# A nanobody against a helix-and-loop patch of IscR

This nanobody covers a patch of the iron-sulfur cluster regulator IscR where a short loop runs between helices, mixing hydrophobic and charged side chains. The complexes are all computer models, so every binding outcome is predicted rather than measured.

Target: MLAITAKSPYALRALAELARAGGEAPVPLGEIARRRDVPVQFLEGLFGTLRRGGVLQSQRGVKGGYSFARPPREITVLEIVEMLEGDLGAEARGAGSVWSEATEALRGVLGEITVAEVAEREAAAATAPMYHI

Starting nanobody: QVQLVESGGGSVQAGGSLRLSCAASGVTDRIHSMGWFRQAPGKQREFVAAINTGSGNAYYADSVKGRFTITRDNAKNTMYLQMDSLKPEDTAVYYCNADVYYSRDDSEIYWGQGTQVTVSS

The predicted pose of the binder on its target:
Amino acid sequence: MLAITAKSPYALRALAELARAGGEAPVPLGEIARRRDVPVQFLEGLFGTLRRGGVLQSQRGVKGGYSFARPPREITVLEIVEMLEGDLGAEARGAGSVWSEATEALRGVLGEITVAEVAEREAAAATAPMYHI
Amino acid sequence: QVQLVESGGGSVQAGGSLRLSCAASGVTDRIHSMGWFRQAPGKQREFVAAINTGSGNAYYADSVKGRFTITRDNAKNTMYLQMDSLKPEDTAVYYCNADVYYSRDDSEIYWGQGTQVTVSS
């Protein structure tokens, strides 16, 4: 049984924003939240989990900021999803072989997409021509 | 500056309902989001719910999703938290906060004083 909540899509969009901002300099969480039109209150817990999981690091100071602890091209979407949602395969093992097969297909897709690629896809979509309304 | 005042806390039996309010005053046209947090004695403060003041989109902690509803009245600069199907583990001091954004490098989080919610079994 697949158990992906809204946490993962919002976290991935916020990570893509961080990747676009240069990835090397810390970015305050509130700035990421405002750029993506998501309450900072919601993102705070998610980014805390990702920091403890080694995806992000934070810097101390008057206004703390986040940056990647590992290059975004080396961080898979699957890693992010499983840090936030837990093991995607756990419920499928009790539901039978069809559900295990579906779960493995999903894990395969998510495991081949990186955070850098999410950012690239978003940048390409935002600049794509819209020739009609 | 923004001031936040919570109200609506109190005691209720398990299964009951309460509605919290968070009234904002001051420079309220710069509030980008508002949220509710709670803290039980001896525990870390935890996120409950948040609302974007522009879009009105609401976000919830897993532990309250389906039971709590956050809304905001933009004209009154007041945020509400409708708490249904309350459980003893919902007992805590509930705080509201507001993320106020004046410019790219000038932002601040303001907190209310808190309101006690007690749920008896």

Numbering runs sequentially along each chain, not by an antibody scheme. Mutations are always in the nanobody, and each is made on the best design so far, which I call the working design.

## The target loop and its flanks

The first mutation is A50->S in CDR2, where the alanine rests against target P39. Versus the starting design, the variant is probably a much weaker binder. It has no reliable modelled pose, perhaps because a hydroxyl is poorly accommodated against the nonpolar proline ring.

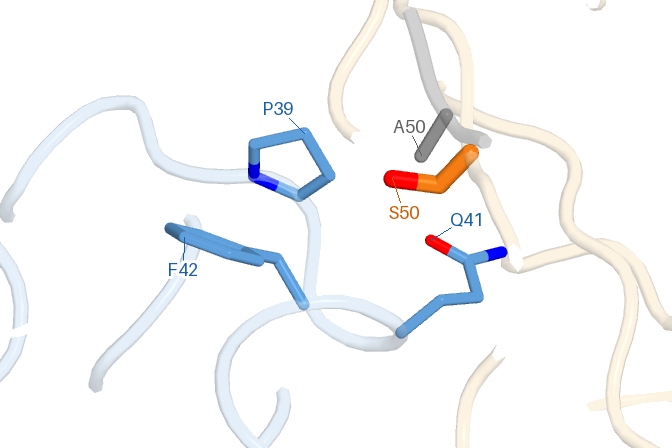
A50->S overlaid on the earlier pose near target P39, Q41 and F42, with the old side chain gray, the new one orange and target residues blue. Throughout, dashed lines are the polar contacts of just the one model drawn; some don't hold up in repeat predictions, and the text doesn't count them.

Next come N52->G and I109->L. N52 hydrogen-bonds to the backbone of target D37 and lies against P39, while I109 only grazes target V40. For this binder, the pair is predicted to be roughly binding-neutral and is not kept. Both new residues make only glancing contact, which suggests the asparagine's bond contributes little.

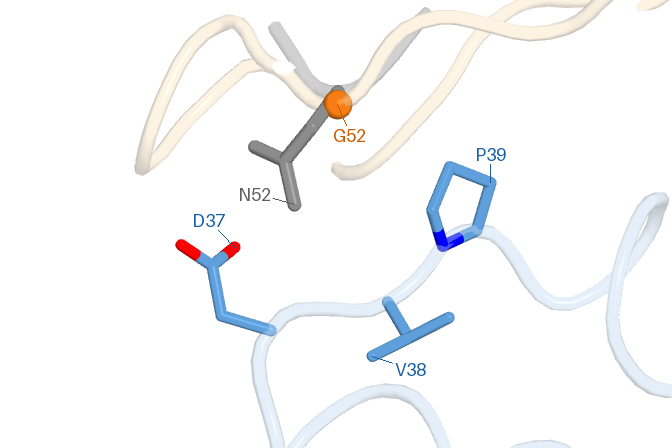
N52->G beside target D37, V38 and P39.

Now take S33->F, D99->R and Y101->D. S33 in CDR1 touches target P39 and hydrogen-bonds to Q41. In CDR3, D99 salt-bridges target R34 and contacts V40, and Y101 leans on that same arginine. Following these mutations, the nanobody is expected to bind far more weakly. No convincing pose emerges; crowding at position 33 or repulsion between R99 and target R34 could be responsible.

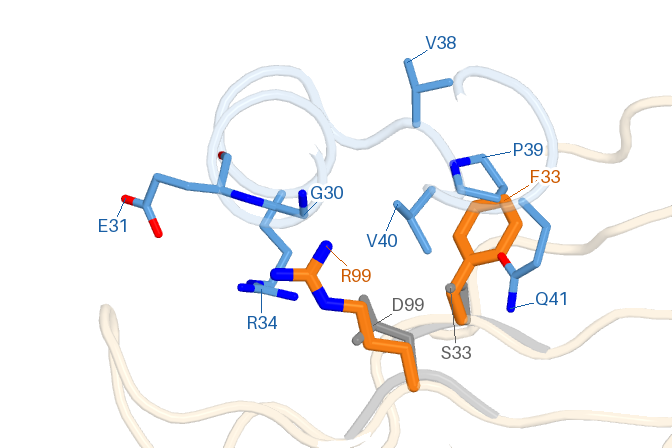
D99->R and S33->F overlaid on the earlier pose near target R34, P39, V40 and Q41.

Another design combines Y59->K, R104->S and D105->T. Y59 in CDR2 sits against target Y10, P39 and F42, R104 brushes target E31, and D105 has no lasting contact. This variant is probably a far weaker binder than the working design. Its placement is uncertain, and I suspect the lysine, which puts a charge against a hydrophobic cluster, though it is not tested alone.

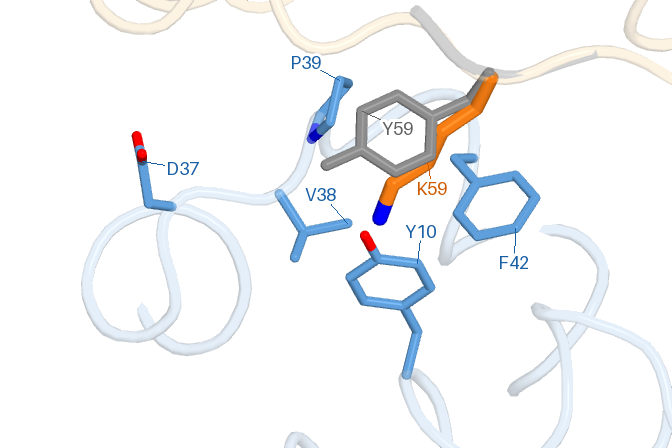
Y59->K overlaid on the earlier pose near target Y10, P39 and F42.

## Around target R34 and D37

D99->Y alone replaces the aspartate that pairs with target R34 and touches V40. The mutation is predicted to help binding, and this becomes the working design. Y99 lies against target G30 and V40, while binder S55 gains a hydrogen bond to target D37, and binder Y101 bonds to target E31 and R34. Glycine leaves a helix surface open, so covering it with a ring may be worth more than an exposed salt bridge.

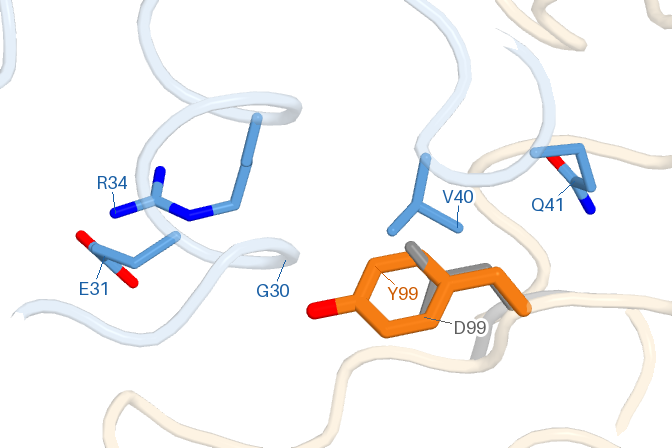
D99->Y beside target G30, R34 and V40.

Then come N52->R and S107->D. N52 packs and hydrogen-bonds at target D37 and touches P39; S107 in CDR3 has no steady partner. Following both changes, the nanobody binds more strongly in the prediction, and both are carried forward. R52 salt-bridges target D37 while still touching P39, and D107 salt-bridges target R34. Binder Y99 now hydrogen-bonds to that arginine, although the recent bonds from binder S55 and Y101 disappear. Charge matching plausibly explains the gain, but neither mutation can claim it alone.

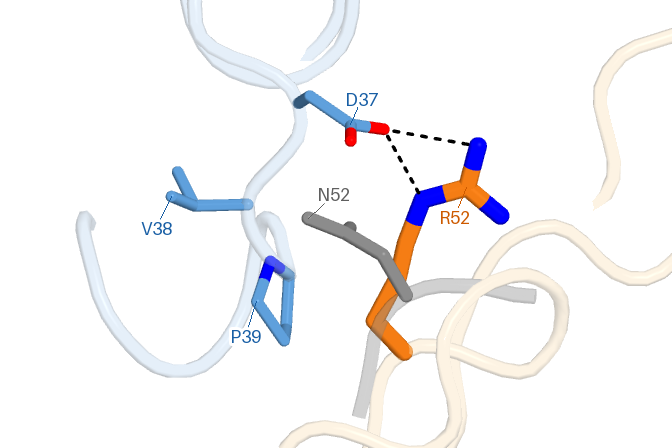
N52->R beside target D37, V38 and P39.

Y99->F and Y101->I alter the ring that covers target G30 and V40 and bonds to R34, plus the neighbor resting on that arginine. Versus the working design, this is probably an equally good binder, and it is not adopted. The packing survives without Y99's hydrogen bond. Binder F37 gains contact with target E44, and the backbone of binder R104 bonds to target R34, possibly compensating.

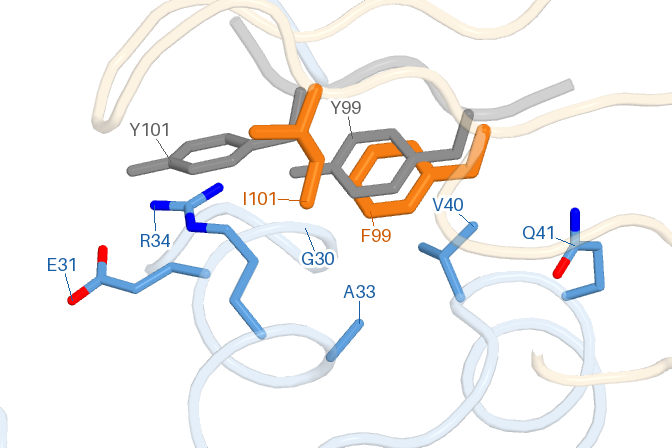
Y99->F and Y101->I beside target G30, R34 and V40.

Y99->L puts a branched aliphatic side chain in place of the tyrosine at target G30, V40 and R34. For this binder, the swap is predicted to hinder binding severely. No dependable pose is found, suggesting that hydrophobicity is not enough and the flat ring matters.

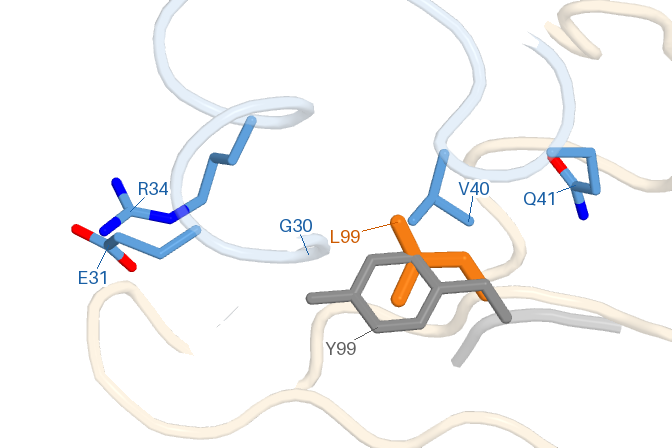
Y99->L beside target G30, R34 and V40.

M34->S shortens a CDR1 residue that scarcely reaches target Q41. Afterward the nanobody is expected to bind about as strongly as before, and the working design stays. Serine is just as peripheral, which may be why little changes.

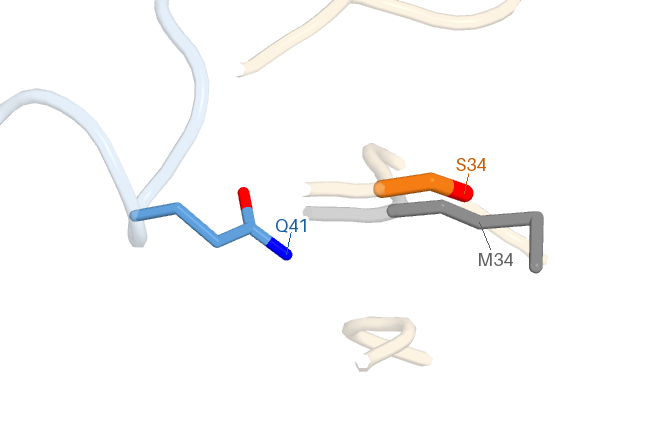
M34->S beside target Q41.

Y99->F by itself removes just the hydroxyl from the ring that covers target G30 and V40 and bonds to R34. The variant is probably a weaker binder than the working design. The ring still packs, but its hydrogen bond is gone. Binder R104 makes a backbone bond to target R34 while bringing its positive charge near target R35. The hydroxyl seems useful, and Y101->I may have offset its loss earlier.

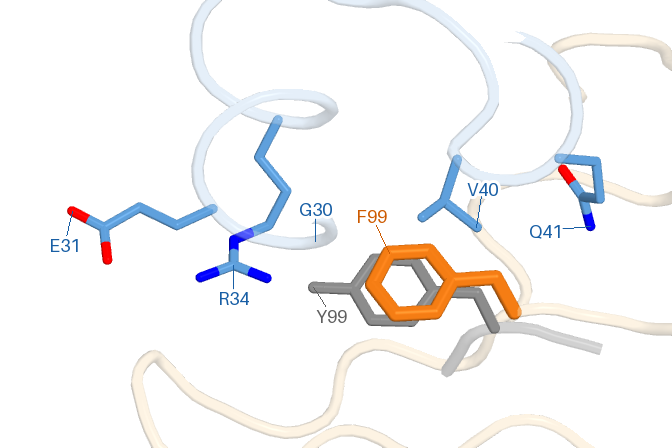
Y99->F beside target G30, R34 and V40.

## Target Q41 and the surrounding surface

S33->M and M34->H change adjacent residues. S33 touches target P39 and bonds to Q41 through both backbone and side chain, while M34 only skims that glutamine. Together they are predicted to hinder binding greatly. The model cannot place this design reliably; methionine may be too large for the serine's spot and cannot replace its hydroxyl.

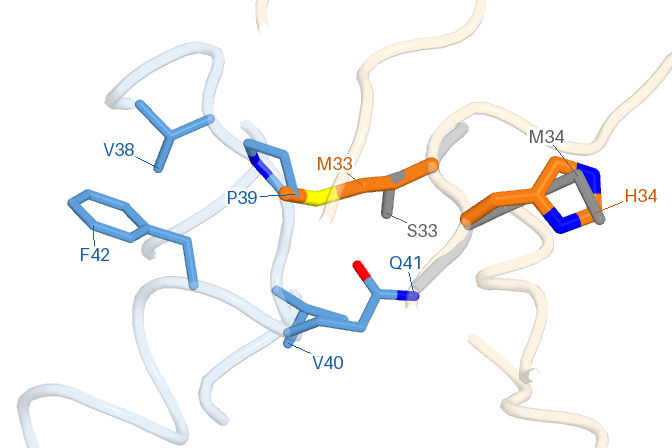
S33->M and M34->H overlaid on the earlier pose near target P39, V40 and Q41.

M34->S returns with G54->R and D105->T. M34 grazes target Q41, G54 has no stable contact, and D105 brushes target K63. Following these mutations, predicted binding is about as strong as before, so none is kept. The new side chains remain peripheral, which likely explains the tolerance. Binder F37 picks up target E44, while binder R52 loses its packing on target P39.

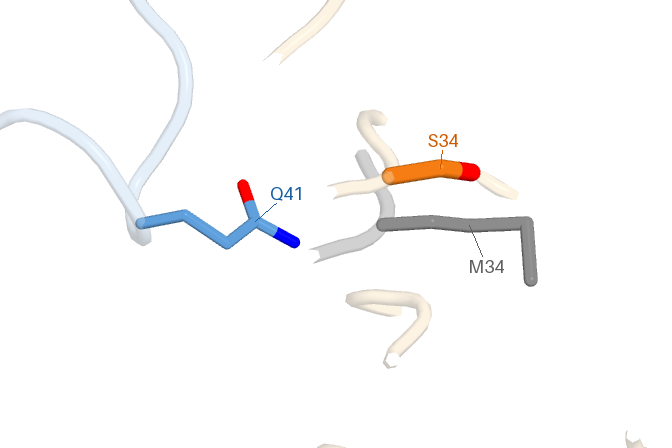
M34->S beside target Q41.

Y99->P, Y101->L and D107->R change the residues that respectively hydrogen-bond to, lean on and salt-bridge target R34. Y99 also covers target G30 and V40. Versus the working design, this is probably a much weaker binder. It lacks a credible pose, as might follow from losing the ring and facing one arginine with another.

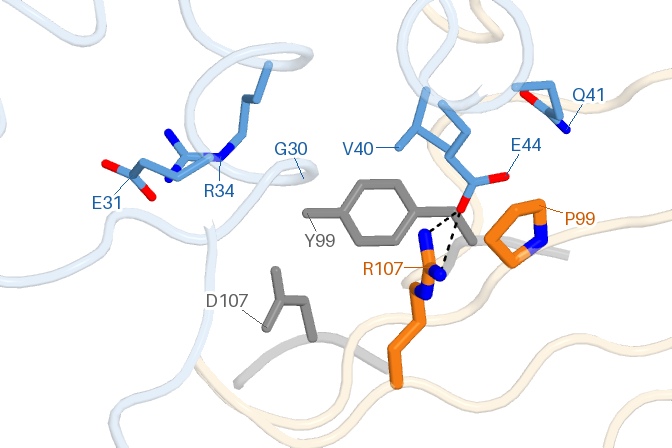
Y99->P and D107->R beside target G30, R34 and V40.

Next are R52->K, Y99->R and Y101->R. R52 pairs with target D37 and touches P39, while both tyrosines contact target R34, with Y99 also on G30 and V40. For this binder, the set is predicted to hinder binding badly. No trustworthy pose results. Lysine preserves the charge at 52, so the added positive charge near target R34 is the likelier problem.

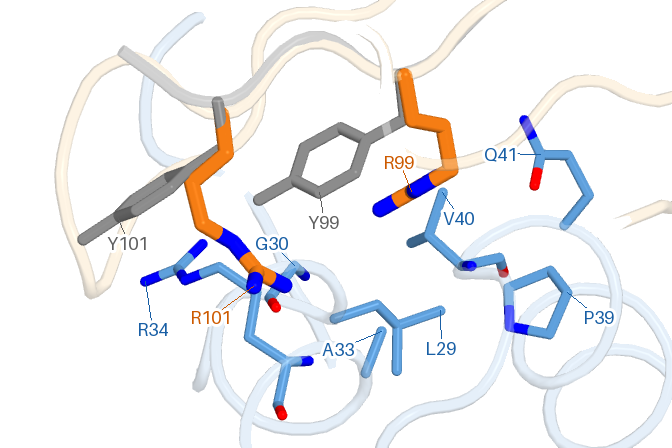
Y99->R and Y101->R overlaid on the earlier pose near target G30, R34 and V40.

Consider Y59->H, Y99->F and D105->S. Y59 now rests on target V38, P39 and F42, Y99 engages target G30, V40 and R34, and D105 skims target K63. Following these changes, the nanobody is expected to bind far more weakly. H59 still touches target Y10, P39 and F42, and binder R52 reaches target V38, while F99 lacks the hydrogen bond and S105 has no steady contact. The drop exceeds that of Y99->F alone, so the more polar histidine may suit the cluster poorly.

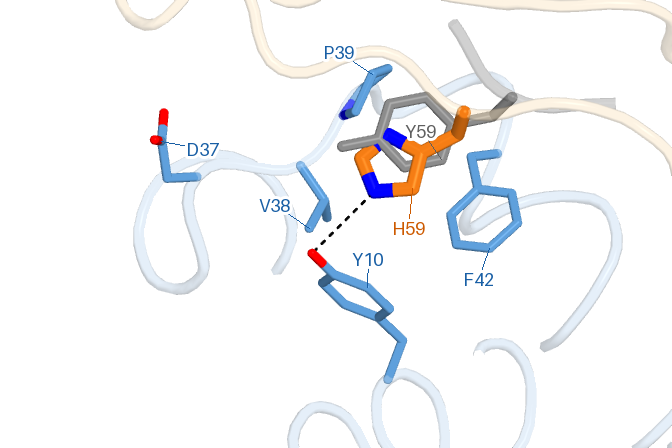
Y59->H beside target Y10, P39 and F42.

A98->L enlarges a CDR3 residue that hardly meets target Q41. Versus the working design, the variant is probably the weaker binder. Leucine's contact is equally faint, so the contacts do not explain the loss.

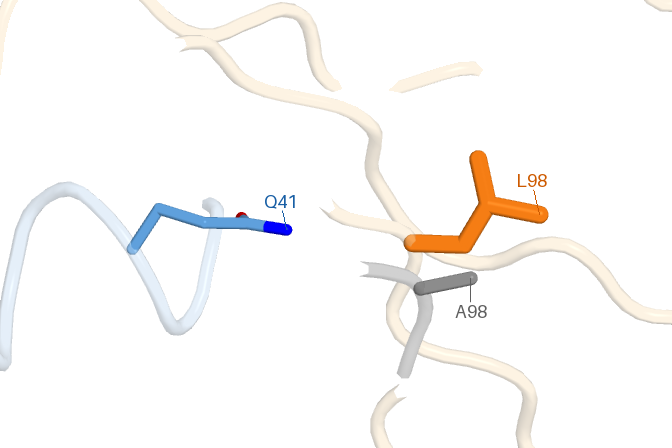
A98->L beside target Q41.

Now M34->S joins Y59->F and Y101->V. M34 grazes target Q41, Y59 lies on target V38, P39 and F42, and Y101 leans on target R34. The combination is predicted to help binding and becomes the working design. F59 adds target Y10 to its contacts, V101 stays on target R34, and binder R104 bonds to that arginine through its backbone. S34 remains marginal. Since M34->S alone looks neutral, the gain probably involves the less polar ring, the compact valine or both.

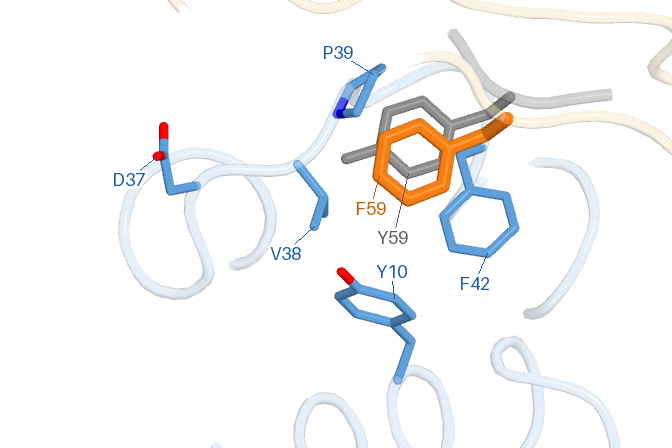
Y59->F beside target Y10, V38, P39 and F42.

S33->M is paired with S34->N. S33 touches target P39 and hydrogen-bonds to Q41, which binder S34 barely reaches. Following these mutations, the nanobody is predicted to bind much more weakly. No reliable pose appears, again suggesting limited room at position 33, although that position is never changed alone.

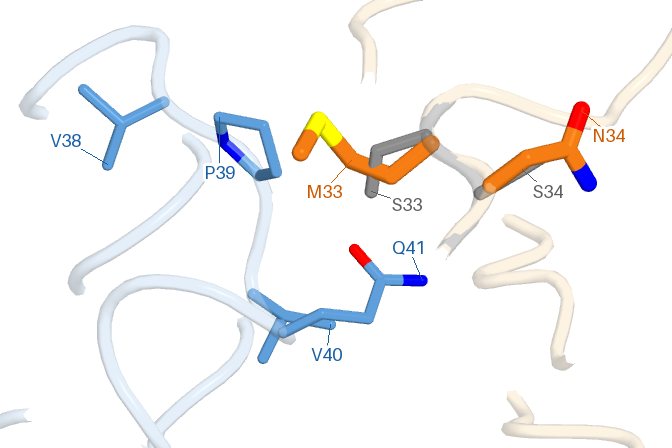
S33->M and S34->N overlaid on the earlier pose near target P39, V40 and Q41.

## The whole interface

The best design carries M34->S, N52->R, Y59->F, D99->Y, Y101->V and S107->D. It is predicted to bind far better than the start, with moderate confidence in the modelled interface.

Its sequence: QVQLVESGGGSVQAGGSLRLSCAASGVTDRIHSSGWFRQAPGKQREFVAAIRTGSGNAFYADSVKGRFTITRDNAKNTMYLQMDSLKPEDTAVYYCNAYVVYSRDDDEIYWGQGTQVTVSS

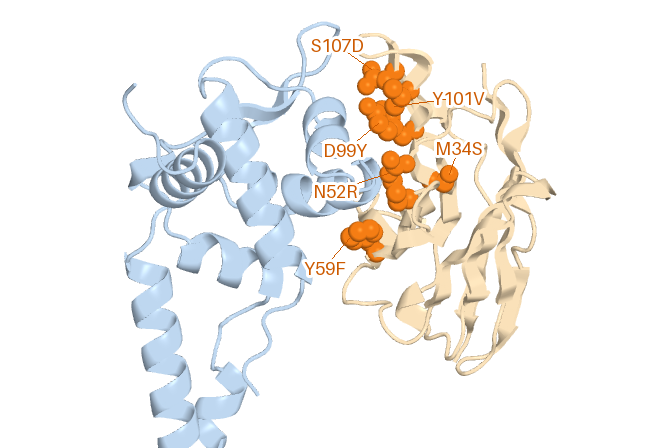
The whole final complex, with the target pale blue, the binder pale orange and side chains that differ from the start as orange spheres.

The predictions favor close nonpolar packing around target P39, with alanine at binder position 50 and a hydrophobic aromatic ring at 59 that also reaches target Y10, V38 and F42. Target Q41 takes hydrogen bonds from binder S33 and N97 and packing from framework F37 and F47, though only the serine is varied here. Target G30 and V40 suit a flat ring at binder 99, preferably tyrosine, whose hydroxyl reaches target R34.

Around that core, the models favor complementary charges: binder R52 against target D37 and binder D107 against target R34, alongside the untested pairing of binder D62 with target K7. A small hydrophobic residue at binder 101 is enough to rest on target R34.

On the binder, the predictions argue against serine at 50, leucine at 98 and loss of the ring at 99. Less certainly, since these changes come in combinations, avoid bulk at 33, charged or more polar replacements at 59, and positive side chains facing target R34.